Engineer: The target is large ribosomal subunit protein uL29 from Wolbachia sp. subsp. Drosophila simulans: MDIADIESRSSQELHEILVNLRKEFVNLVFQKKLGQCNNISRFSLIRKSIARILTTLNKRRREEKNA

The starting nanobody, numbered sequentially along its chain, is: QVQLVESGGGLVQPGGSLRLSCAASGSRFSVKGWGWYRQAPGKQRELVAHISILGITDYADSVKGRFTISRDNAKNTVYLQMNSLKPEDTAVYYCNEAEVGGGLINRGPVPPHPSWGQGTQVTVSS

Here is the predicted structure of the unmutated complex.
């Protein structure tokens, strides 16, 4: 997910996306163990998207505390 | 919960093409993965195409190279482009959310869902 998409979403939506992305990551791990996934770019895409979401959620939490 | 309206089915000749649409009502479309399922008479419903939150696609071996799933989050809509249709593709096609993303079509039975749409009939015959 790009930054613009993440910033356009509510914190509730971002938390739900985070849960579902973590499920997707687990499933790709299983596919890799079964020899069904040979594209490592999918792991990087999910990992980067999770990191971006967490950064945005932490920024929003800091802004709420500073208000 | 979610209301699902499938459309775009019809009668086509072998080798023909159809484009299915699925309108999903609700504010949670874009936070989920989505799948196209099909059910032929007397058979179990099977997942044939899946698209993740991130746009990662996967397909059943029987449709690989012929079917393309896509999504439009702004319209709460998922699509299935079906090319090179065969008589064995004849079924009622359904969309639904898929809680497991990332192309796990080969991972066991279709999970139970609380509701399904009416589906859209695809018939491929000469």
């Amino acid at each position: 997910m790009d930054i613009a998409d993440i910033e356009s979403r509510s914190s509730q939506e971002l938390h739900e996306i985070l849960v579902n992305l973590r499920k997707e990551f687990v499933n790709l791990v299983f596919q890799k163990k079964l020899g069904q996934c040979n594209n490592i770019s999918r792991f990087s895409l999910i990992r980067k998207s999770i990191a971006r979401i967490l950064t945005t959620l932490n920024k929003r939490r800091r802004e709420e505390k500073n208000a | 919960q979610v209301q699902l309206v499938e459309s775009g089915g019809g009668l086509v000749q072998p080798g023909g093409s159809l484009r299915l649409s699925c309108a999903a009502s609700g504010s949670r479309f874009s936070v989920k993965g989505w799948g196209w399922y099909r059910q032929a008479p007397g058979k179990q419903r099977e997942l044939v195409a899946h698209i993740s939150i991130l746009g990662i696609t996967d397909y059943a071996d029987s449709v690989k190279g012929r079917f393309t799933i896509s999504r439009d989050n702004a319209k709460n809509t998922v699509y299935l482009q079906m090319n090179s249709l065969k008589p064995e593709d004849t079924a009622v096609y359904y969309c639904n959310e898929a809680e497991v993303g990332g192309g796990l079509i080969n991972r066991g039975p279709v999970p139970p869902h609380p509701s399904w749409g009416q589906g859209t009939q695809v018939t491929v015959s000469s």

Analyst: All structures and binding outcomes here are computed, not measured.

Engineer: The first trial puts threonine in place of the binder's Val31, in CDR1, and tyrosine in place of Ile56, in CDR2. Val31 rests against target Glu13, Glu16 and Ile17, and Ile56 against target Arg42. Beneficial, detrimental or neutral?

Analyst: Predicted beneficial, so this becomes the template. Thr31 keeps valine's contacts and adds a hydrogen bond to Glu16, while Tyr56 extends to target Leu45. Either replacement could be responsible.

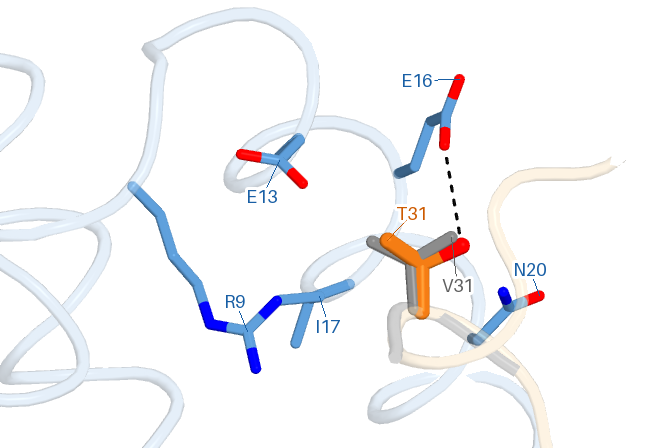
Threonine in place of Val31 near target Glu13, Glu16 and Ile17, with the old side chain gray, the new orange and target residues blue. Here and below, any dashes link polar atoms that lie close in one sampled model; the description keeps to bonds found in a majority of the models.

Engineer: Is alanine in place of Leu54, which contacts target Met1, Leu21, Leu45 and Ile46, expected to increase affinity?

Analyst: No change is expected, and the template stays. Ala54 loses Leu21, but the binder shifts, forming backbone hydrogen bonds with target Met1 and Glu24 that may compensate.

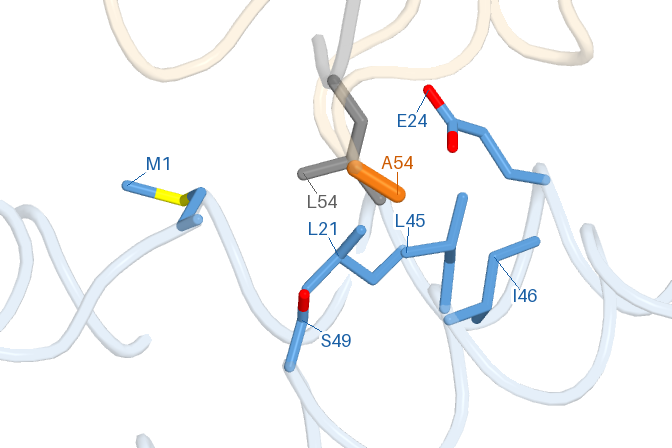
Alanine in place of Leu54, with target Met1, Leu21, Leu45 and Ile46.

Engineer: Gain, loss or no change from tyrosine in place of Arg28 and phenylalanine in place of Ile53? Arg28 hydrogen-bonds to target Gln12 and forms a salt bridge with Glu16; Ile53 touches target Asn20 and Leu21.

Analyst: A large predicted loss, with no reliable binding arrangement. Removing the charge pair or crowding position 53 could each explain it.

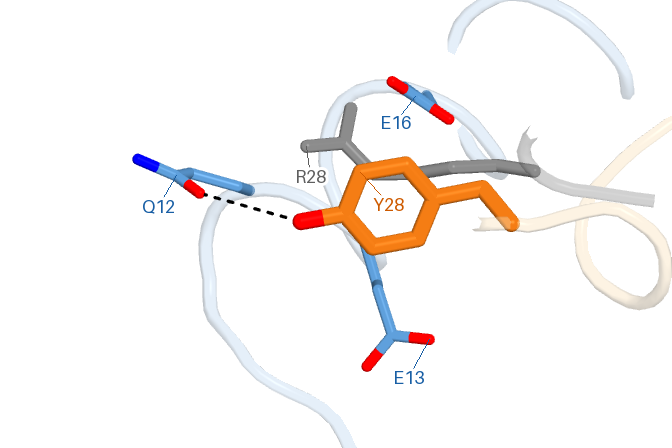
Tyrosine in place of Arg28, with target Gln12, Glu13 and Glu16.

Engineer: How would you label leucine in place of Thr31 with serine in place of Tyr56? Threonine hydrogen-bonds to target Glu16, and tyrosine covers target Arg42 and Leu45.

Analyst: Detrimental, as modelled. Leucine cannot supply that hydrogen bond, and little serine no longer reaches Leu45. Both may contribute.

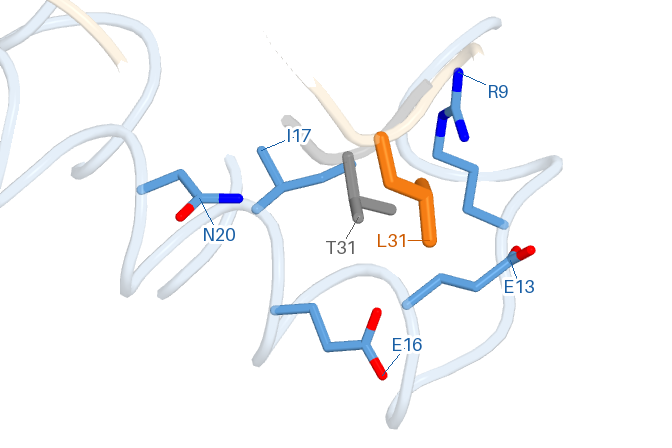
Leucine in place of Thr31, with target Glu13, Glu16 and Ile17.

Engineer: Should affinity rise with phenylalanine in place of Tyr56, beside target Arg42 and Leu45, plus serine in place of Asp58, which forms a salt bridge with Arg42?

Analyst: No change is predicted, so neither is kept. Phe56 holds both contacts and adds target Ile46, while Ser58 only grazes Arg42. Tyrosine's hydroxyl and the salt bridge look dispensable, though opposing effects could cancel.

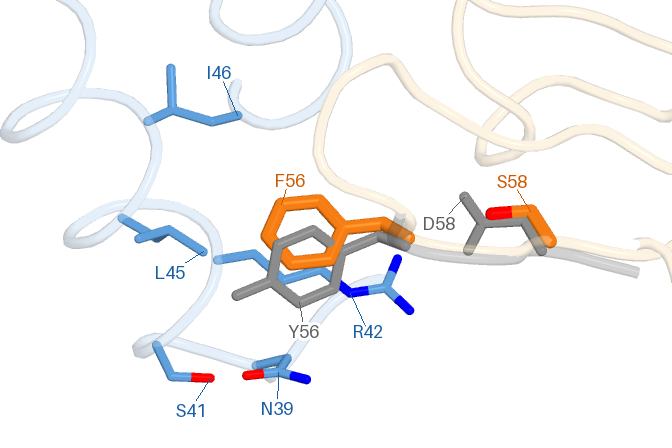
Phenylalanine in place of Tyr56 and serine in place of Asp58, with target Arg42, Leu45 and Ile46.

Engineer: In CDR3, Val100 leans on target Asn27. Gain, loss or no change from proline in its place?

Analyst: A predicted gain, and Pro100 joins the template. It nestles against target Asn20, Lys23 and Glu24, with a backbone hydrogen bond to Asn27. Its compact ring probably fits this helix surface while steadying the loop.

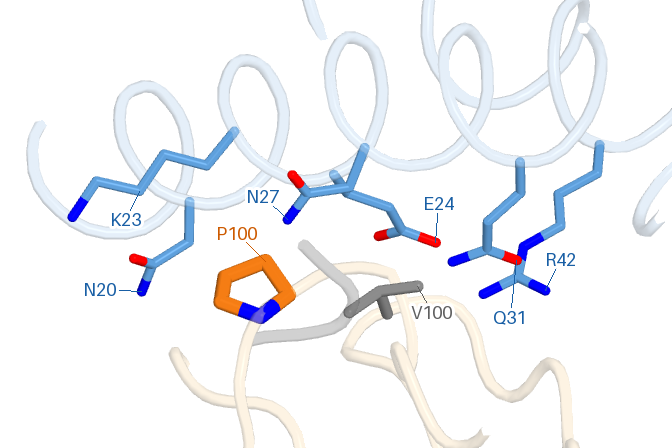
Proline in place of Val100, with target Asn20, Lys23, Glu24 and Asn27.

Engineer: What label fits serine in place of Thr31 with leucine in place of Ile53? Thr31 meets target Glu13, Glu16, Ile17 and Asn20; Ile53 meets Asn20 and Leu21.

Analyst: Predicted detrimental. Ser31 retains only the backbone hydrogen bond to Asn20, and Leu53 trades Asn20 for Ile17. Threonine's methyl group may help seat its hydroxyl, but this trial cannot separate the replacements.

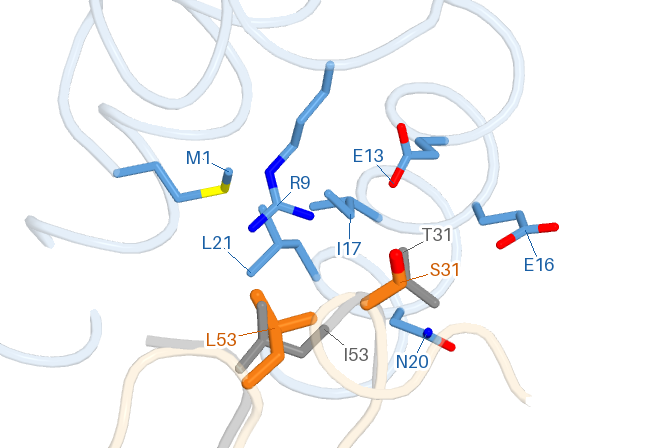
Serine in place of Thr31 and leucine in place of Ile53, with target Glu16, Ile17, Asn20 and Leu21.

Engineer: Is higher affinity expected from leucine in place of Pro100 and glutamate in place of Arg107? Proline contacts target Asn20, Lys23, Glu24 and Asn27; Arg107 has no stable partner.

Analyst: No, a decrease is expected. Leu100 merely brushes Asn27, and Glu107 hardly reaches target Gln36. Losing proline's fit seems the likelier cause, although the charge reversal may matter.

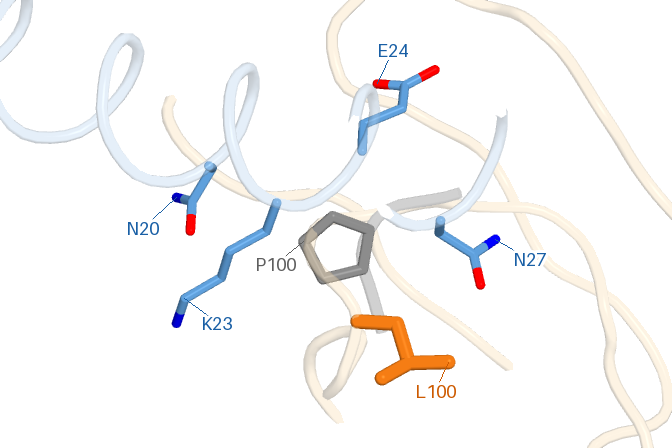
Leucine in place of Pro100, with target Asn20, Lys23, Glu24 and Asn27.

Engineer: Gain, loss or no change from glutamate in place of Tyr56, against target Arg42 and Leu45?

Analyst: A large computed loss. Glu56 touches both but forms no salt bridge with Arg42, and contacts with target Glu13, Glu24 and Gln31 disappear elsewhere. An unpaired charge beside greasy Leu45 is probably costly.

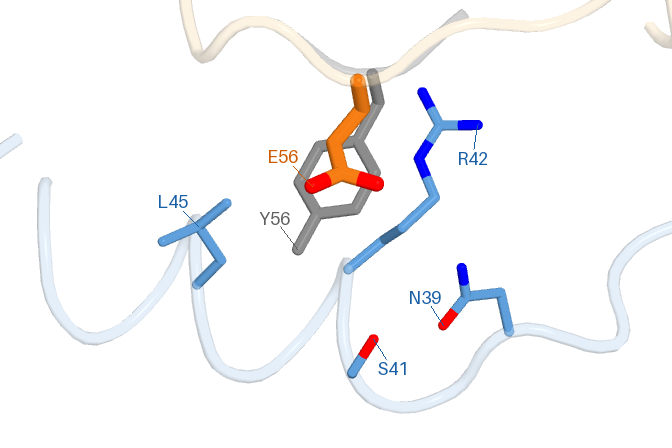
Glutamate in place of Tyr56, with target Arg42 and Leu45.

Engineer: Gly33, in CDR1, makes no lasting target contact. Is proline in its place beneficial, detrimental or neutral?

Analyst: Beneficial in the prediction, so the template takes Pro33. It only skims target Asn20, so contacts don't explain the result. Replacing flexible glycine may hold the loop in a suitable shape.

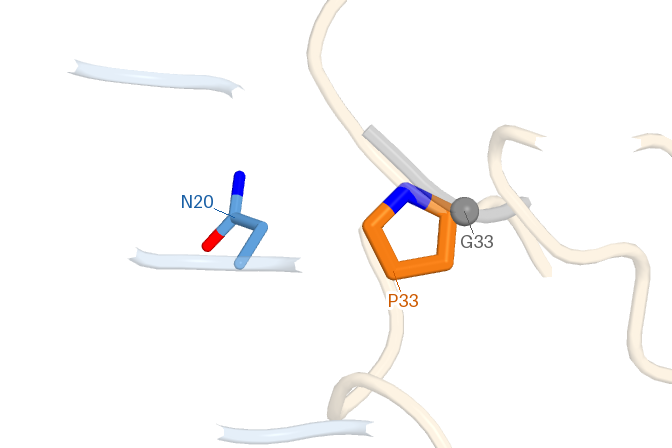
Proline in place of Gly33, with target Asn20.

Engineer: Asp58 has no steady target partner in this template. Is serine in its place, alone, expected to raise affinity?

Analyst: No change is expected, and aspartate stays. Serine finds no partner either, suggesting the charge contributes little.

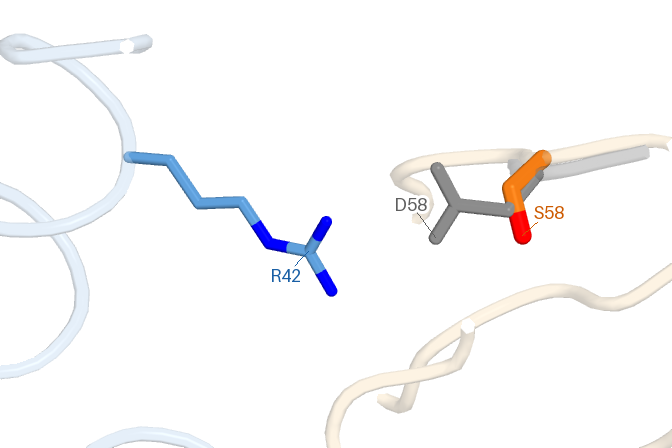
Serine in place of Asp58, with target Arg42.

Engineer: Gain, loss or no change from leucine in place of Tyr56, which lies against target Arg42 and Leu45?

Analyst: A predicted loss. Leucine touches the same pair, so the contacts alone don't explain it. A flat aromatic ring may lie against arginine better than a branched chain can.

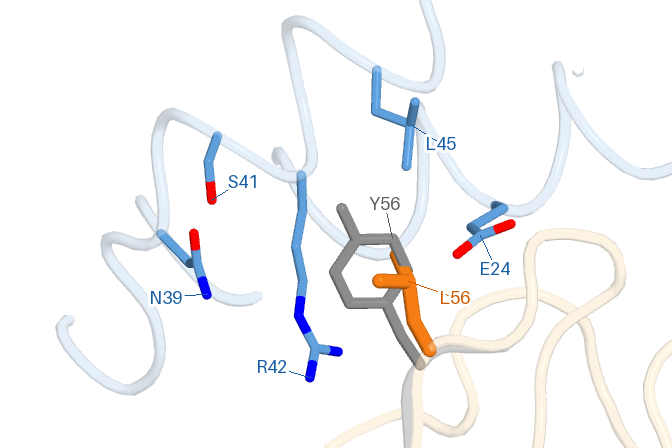
Leucine in place of Tyr56, with target Arg42 and Leu45.

Engineer: Which label for threonine in place of the unengaged Asp58?

Analyst: Predicted neutral, and it is not kept. Thr58 scarcely meets target Arg42, consistent with a peripheral position.

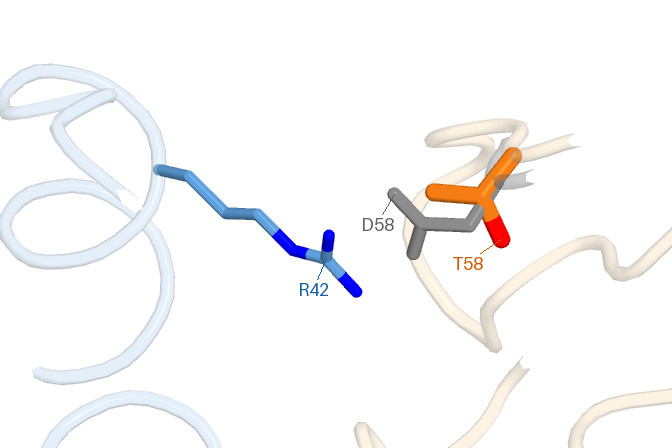
Threonine in place of Asp58, with target Arg42.

Engineer: Would glycine in place of Ser30 and leucine in place of Asn106 increase affinity? Ser30 hydrogen-bonds to target Arg9; Asn106 has no consistent contact.

Analyst: No change is predicted, so the template stands. Gly30 loses the bond, and Leu106 engages nothing steadily. That bond may be worth little because water can substitute.

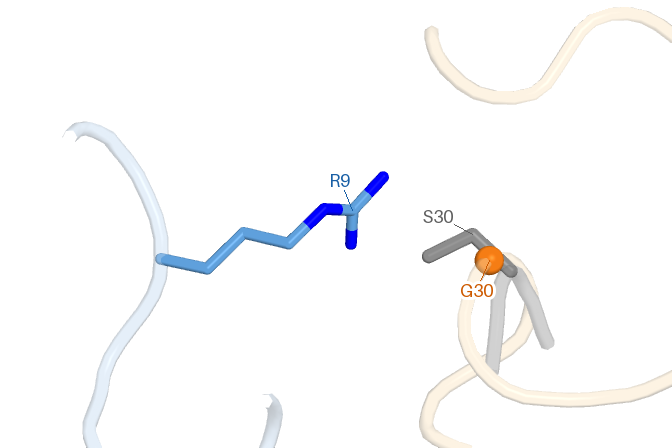
Glycine in place of Ser30, with target Arg9.

Engineer: Gain, loss or no change from valine in place of Gly101 and histidine in place of Gly102? The first bonds to target Gln31 through its backbone; the second grazes target Asn27.

Analyst: A modelled loss. Val101 rests on Asn27, and His102 makes only glancing contacts. The Gln31 bond goes, as does the binder's Pro100 bond to Asn27. Added bulk at either position may distort the loop.

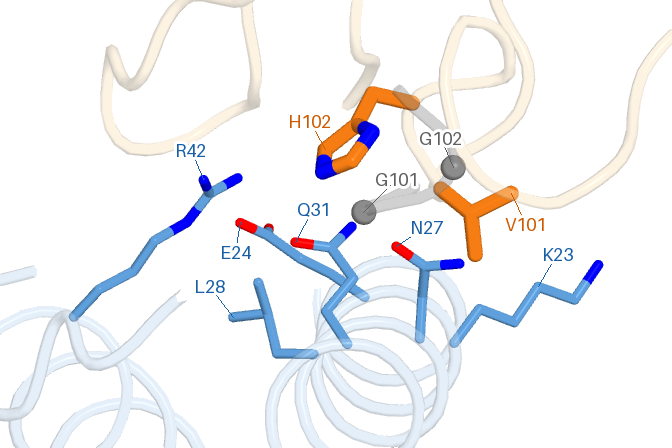
Valine in place of Gly101 and histidine in place of Gly102, with target Asn27 and Gln31.

Engineer: And the label for threonine in place of Ile105, which touches target Gln31 and Gln36?

Analyst: Predicted neutral, so isoleucine stays. Thr105 hydrogen-bonds to Gln36, apparently an even trade for the lost packing.

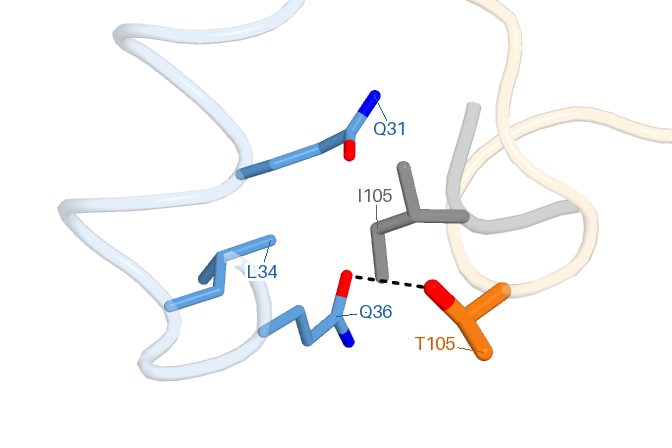
Threonine in place of Ile105, with target Gln31 and Gln36.

Engineer: Which design is best overall?

Analyst: The template carrying Thr31, Pro33, Tyr56 and Pro100, confidently modelled and predicted to bind far better than the start: QVQLVESGGGLVQPGGSLRLSCAASGSRFSTKPWGWYRQAPGKQRELVAHISILGYTDYADSVKGRFTISRDNAKNTVYLQMNSLKPEDTAVYYCNEAEPGGGLINRGPVPPHPSWGQGTQVTVSS

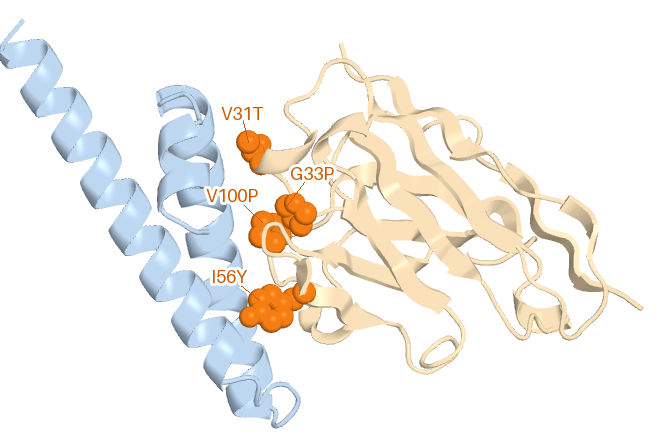
The final complex, target pale blue and binder pale orange, with side chains that differ from the start as orange spheres.

Engineer: What does this target want from a binder?

Analyst: The predictions favor an aromatic ring at binder position 56 against target Arg42 and Leu45, proline at 100 against target Asn20, Lys23 and Glu24, and proline at 33, perhaps for loop shape. On evidence from paired replacements, they also favor Arg28 and Thr31 bonding to target Glu16, Ile53 beside target Asn20, and glycines at 101 and 102. Binder Leu54 covers a hydrophobic patch, though alanine is tolerated, and positions 30, 58, 105 and 106 look permissive. The predictions argue against leucine and especially glutamate at 56, bulk in the glycine pair, and aromatics at 28 and 53 together.